Engineer: The target is a GerMN domain-containing protein from a Syntrophomonadaceae bacterium.

Target sequence: MSVLLSTGPIENAAANASTSTSVKVLNNNITGEINADIFVYSLNGEKAQIAGSSFVVPAMSSQYDVFEIIDILQYAVEIILSDASNVLVSVWGKDADANLVAAHRFVNNELSKQDQAARQNNLASGSVRNAAGPKKKASRRRSR

Starting binder: NEEIERLRQKLEAQVEEKKERFPEIMKARAGGSEASKRDAKLDYEVKMRNLNRQLARLDAAAQ

Analyst: Every structure and outcome here is computed, and none is measured in an assay.

Engineer: Are isoleucine in place of Lys10 and phenylalanine in place of Arg57 likely to make the binder stickier?

Analyst: No, likely less sticky. Lys10, in helix 1, rests against target Val56, while Arg57, in helix 2, grazes target Ala59 through Ser61. The variant has no reliable pose, so contacts can't explain the loss.

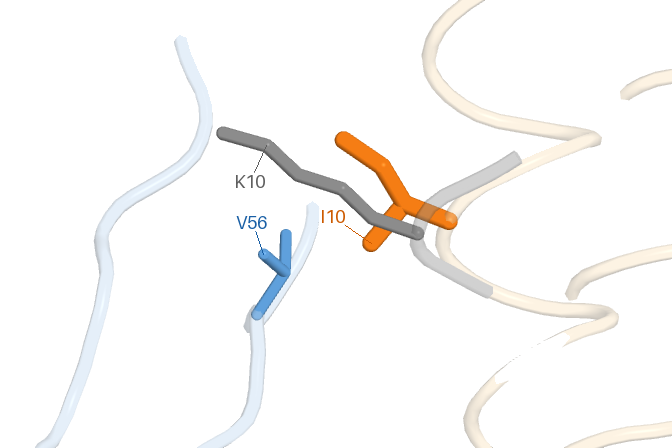
Isoleucine in place of Lys10 beside target Val56, with old side chains gray, new ones orange and target residues blue. Each close-up shows one of several predicted models, with close polar atoms joined by dashes; only those that persist from model to model count as bonds in the text.

Engineer: Does affinity improve with methionine in place of both Leu7 and Arg21?

Analyst: No, predicted affinity drops sharply, and the pose is uncertain. Leu7 packs against target Glu33 and Val56. Arg21 pairs with target Asp65 and hydrogen-bonds to Val66's backbone, roles methionine can't fill, though either change could be responsible.

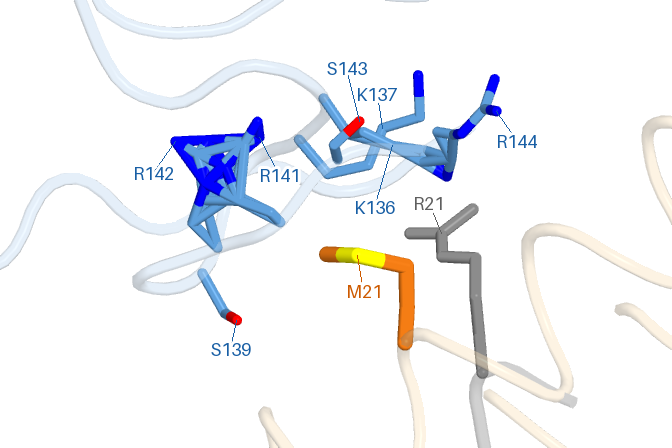
Methionine in place of Arg21, with target residues including Lys136, Lys137 and Arg141.

Engineer: Where does the binder stand with lysine in place of Arg29 and alanine in place of Ser33?

Analyst: Behind the baseline, still the starting design, in predicted binding. Lysine keeps the salt bridge to target Glu68, but alanine lacks the hydroxyl that bonds the binder's loop to target Ala96's backbone. That loss may contribute.

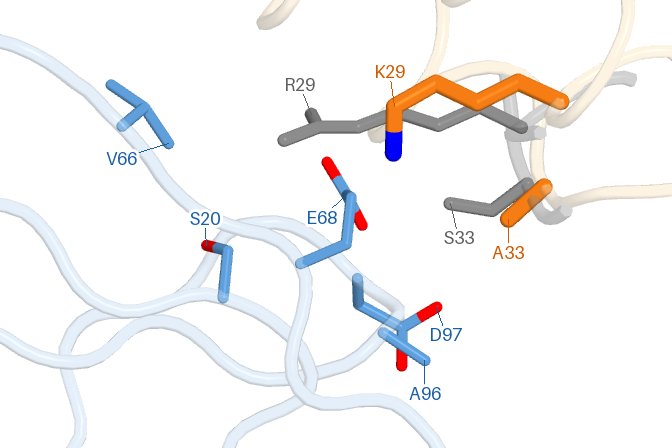
Lysine in place of Arg29 and alanine in place of Ser33, with target Glu68, Ala96 and Asp97.

Engineer: Do tryptophan in place of Ala28 and glutamate in place of Lys41 make it stickier?

Analyst: Yes, likely stickier, and both enter the baseline. Ala28 only brushes target Ile70, whereas the broad tryptophan ring lies against Glu68 and Lys137. The pose shifts, and binder Ala35 settles against target Asp97. Position 41 makes no lasting contact either way, so added packing is a plausible cause, though the changes aren't separated.

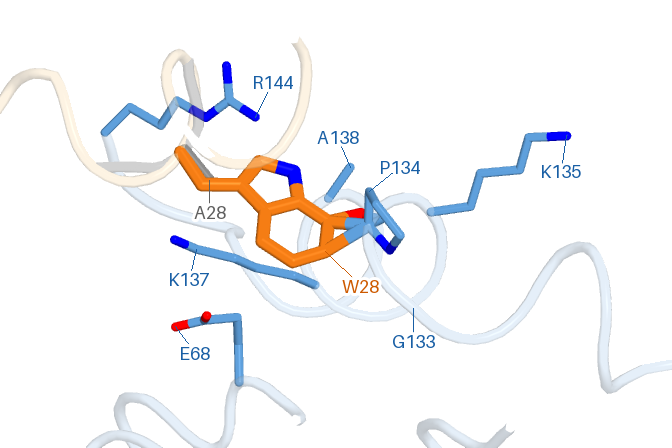
Tryptophan in place of Ala28 near target Glu68 and Lys137, with the old binder overlaid on the new pose.

Engineer: Is affinity higher with isoleucine in place of Lys10 and aspartate in place of Leu11?

Analyst: No, computed affinity falls steeply, with no dependable pose. Both original residues touch target Val56, and Leu11 also covers Pro58. A charge probably suits that greasy patch poorly, but Ile10 also features in an earlier loss.

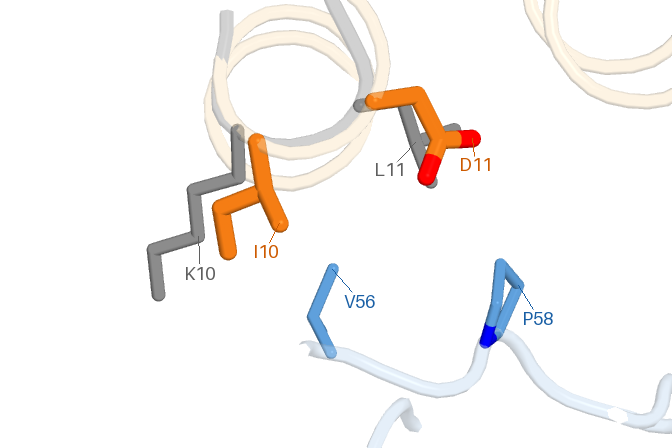
Aspartate in place of Leu11 and isoleucine in place of Lys10 near target Val56 and Pro58, with the variant overlaid on the earlier pose.

Engineer: How does glutamate in place of both Gln14 and Lys18 compare with the baseline?

Analyst: It trails in predicted binding, and the pose moves. Glu14 preserves glutamine's packing on target Phe55 and its bond to Val56's backbone. Position 18, however, trades a salt bridge with target Asp65 for like charges side by side, the likelier cost.

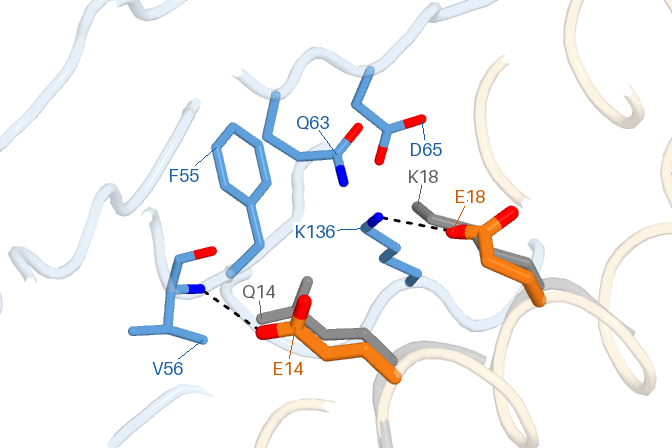
Glutamate in place of Gln14 and Lys18, with target Phe55, Val56 and Asp65.

Engineer: Is glutamine in place of Lys47 likely to make it stickier?

Analyst: Yes, likely much stickier, and this step sets the new baseline. Both helix 2 side chains lie against target Tyr64, but glutamine exchanges lysine's salt bridge to Asp65 for a hydrogen bond to Tyr64's backbone. Binder Asp43 loses its own backbone bond to Tyr64, while Asp43 and Asp39 gain packing on target Val66 and Lys94, respectively. A neutral amide seems to fit this strand better than a charge.

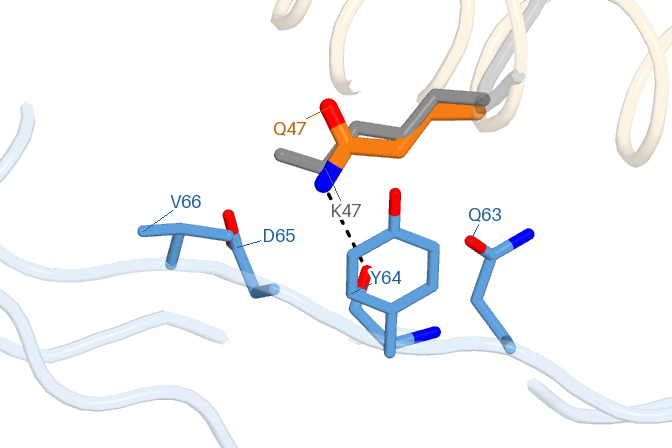
Glutamine in place of Lys47, with target Gln63, Tyr64, Asp65 and Val66.

Engineer: Does alanine in place of Arg29 improve affinity?

Analyst: No, predicted affinity drops. Alanine is short and uncharged, so the salt bridge from the end of helix 1 to target Glu68 disappears. As this is a lone change, the bridge appears useful.

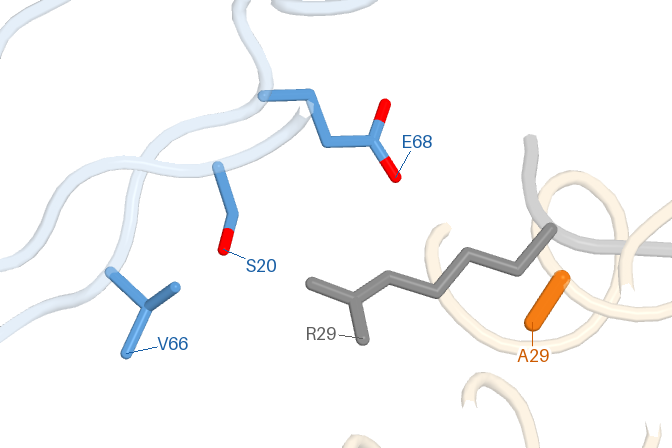
Alanine in place of Arg29, with target Ser20, Val66 and Glu68.

Engineer: Where do glutamine in place of Glu24 and proline in place of Ala35 leave it?

Analyst: About level in predicted binding, so the baseline stays. Neither residue at 24 holds on to the target. Proline, often tolerated near the start of a helix, packs against target Asp97 with no evident net benefit.

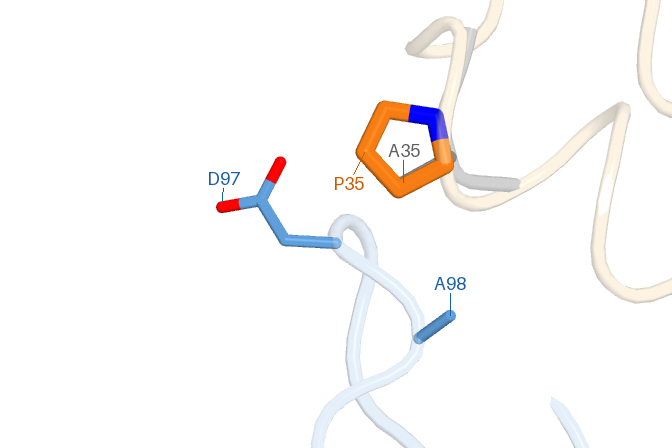
Proline in place of Ala35, with target Asp97 and Ala98.

Engineer: Is it stickier with methionine in place of Lys18 and valine in place of Lys27?

Analyst: No, likely less sticky. Methionine merely skims target Asp65, where lysine forms a salt bridge, and position 27 has no stable contact before or after. Losing that charge pair again looks costly.

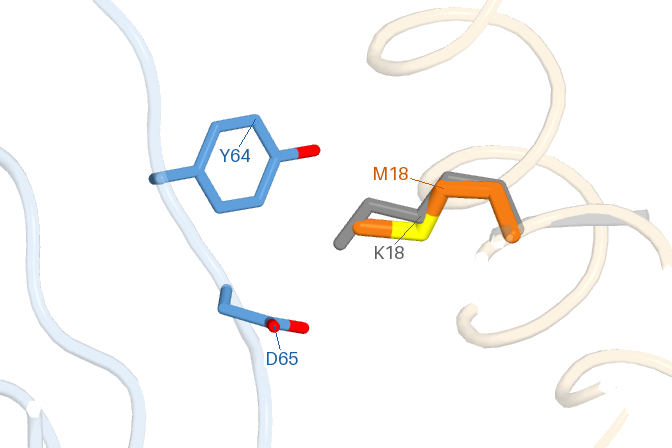
Methionine in place of Lys18, with target Tyr64 and Asp65.

Engineer: Do leucine in place of Gln14 and alanine in place of Gly32 raise affinity?

Analyst: Yes, modelled affinity improves, and both join the baseline. Leucine gives up the bond to target Val56's backbone but offers Phe55 a nonpolar partner. Binder Gln54 gains a hydrogen bond to target Gln63, while Asp43 loses its packing on Val66. Ala32 has no steady contact, like glycine, but might stiffen the loop, so either change could help.

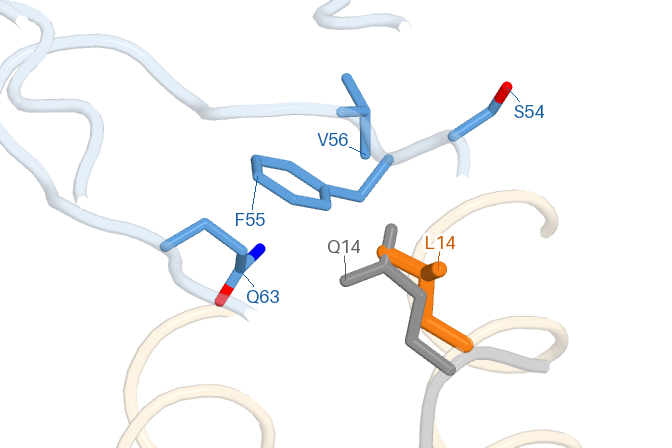
Leucine in place of Gln14, with target Phe55, Val56 and Gln63.

Engineer: Where does it stand with glutamate in place of Leu7 and glutamine in place of Ala35?

Analyst: Far behind in predicted binding, with no trustworthy pose. Glutamate would put a negative charge where leucine meets target Glu33 and Val56, and glutamine may crowd Ala35's contact with target Asp97. Both explanations are tentative.

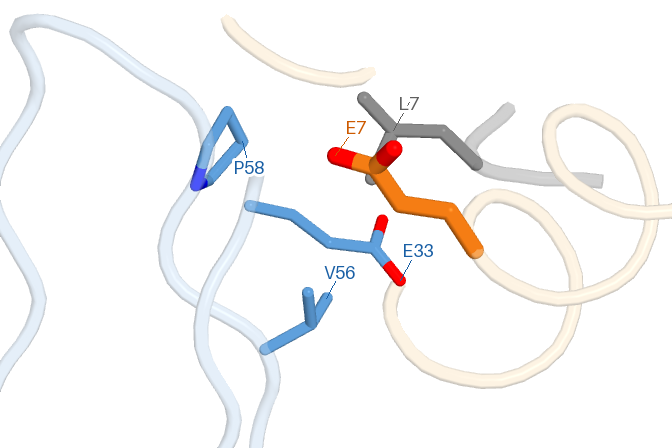
Glutamate in place of Leu7, with target Glu33, Val56 and Pro58.

Engineer: Does glutamate in place of Gln47 make it stickier?

Analyst: No, likely far less sticky. Packing on target Tyr64 survives, but the hydrogen bond to its backbone goes, and the new acid sits near target Asp65. Binder Asp43 swaps its side-chain bond to Tyr64 for a backbone one. The two residues at 47 are similar in shape, which points to repulsion and the missing hydrogen-bond donor.

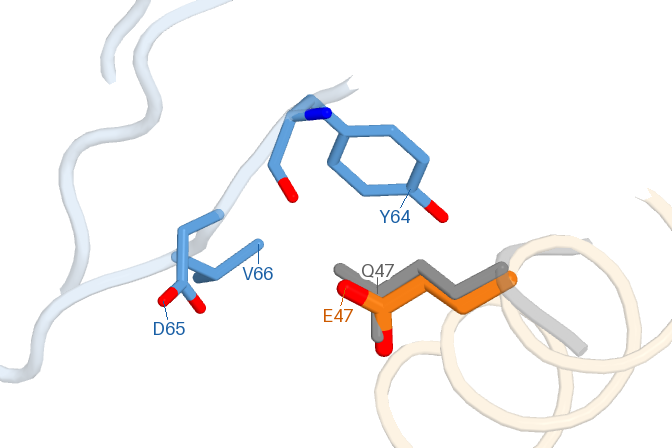
Glutamate in place of Gln47, with target Tyr64, Asp65 and Val66.

Engineer: Does affinity rise with lysine in place of Gly31 and methionine in place of Ala32?

Analyst: No, predicted affinity falls greatly, and the pose is unresolved. Neither original residue grips the target, so contacts offer no explanation. Larger side chains might distort the loop between the helices.

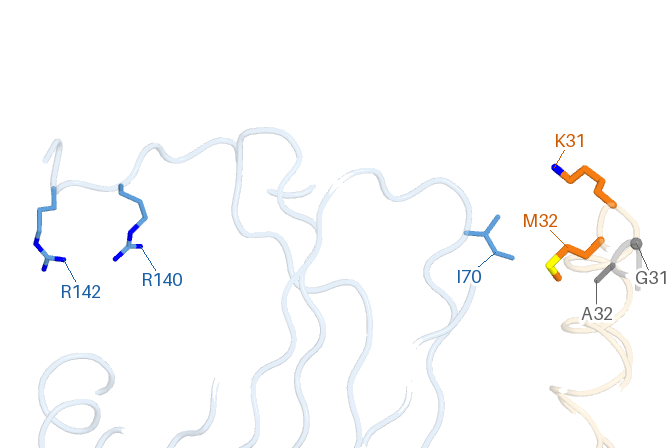
Lysine in place of Gly31 and methionine in place of Ala32, with target Ile70, Arg140 and Arg142.

Engineer: How do valine in place of Leu7 and glutamate in place of Arg57 compare?

Analyst: Far behind the baseline in computed binding. Valine still touches target Glu33 and Val56, but glutamate loses the hydrogen bonds Arg57 now makes to the backbone of target Ala59 and Met60. Despite new bonds from binder Ser33 and Asp43, Leu11 leaves target Pro58, Ala35 leaves Asp97, and Gln47 loses its backbone bond. The disruption is broad and can't be pinned on one change.

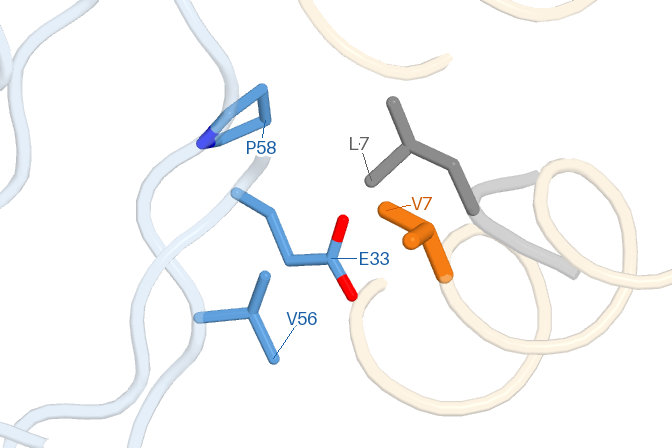
Valine in place of Leu7, with target Glu33, Val56 and Pro58.

Engineer: Are arginine in place of Lys18 and serine in place of Ala32 likely to make it stickier?

Analyst: No, likely much less sticky. Arginine keeps the bridge to target Asp65 and bonds to Tyr64's backbone, as does binder Asp43, but Gln47 loses its bond there. Ala35 also leaves target Asp97, while position 32 still has no steady contact. Arginine may compete with Gln47, or serine may alter the loop.

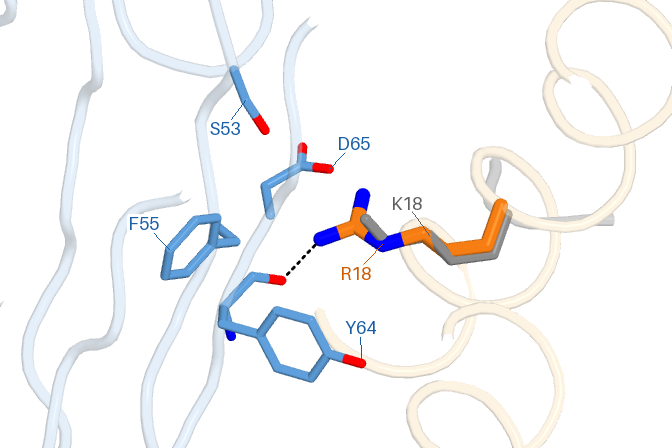
Arginine in place of Lys18, with target Phe55, Tyr64 and Asp65.

Engineer: Which design comes out best?

Analyst: The one carrying Leu14, Trp28, Ala32, Glu41 and Gln47. It is predicted to bind far better than the start, with a confidently modelled interface.

Final binder: NEEIERLRQKLEALVEEKKERFPEIMKWRAGASEASKRDAELDYEVQMRNLNRQLARLDAAAQ

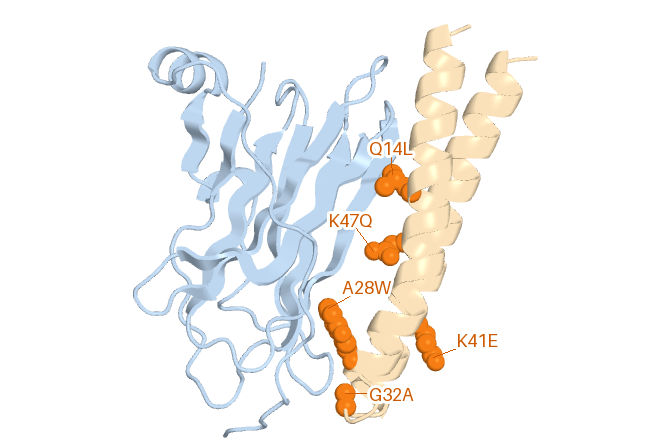
The final complex, with the target pale blue, the binder pale orange and changed side chains as orange spheres.

Engineer: What does this target want from a binder?

Analyst: The predictions favor nonpolar residues at binder positions 7, 11 and 14, along the target patch of Phe55, Val56 and Pro58, with Lys10 alongside. At target Tyr64 they favor a neutral amide at 47, the clearest single gain, supported by binder Asp43 and Val46. Target Asp65 suits lysine at 18, and Glu68 suits arginine at 29, probably with a large ring at 28.

Binder Ser33, Gln54 and Arg57 supply hydrogen bonds to the target's backbone, and Asp39 pairs with target Lys94. The predictions argue against acids facing Asp65 and, less firmly because those changes come in pairs, against acids at 7, 11 or 57 and bulky residues at 31 and 32.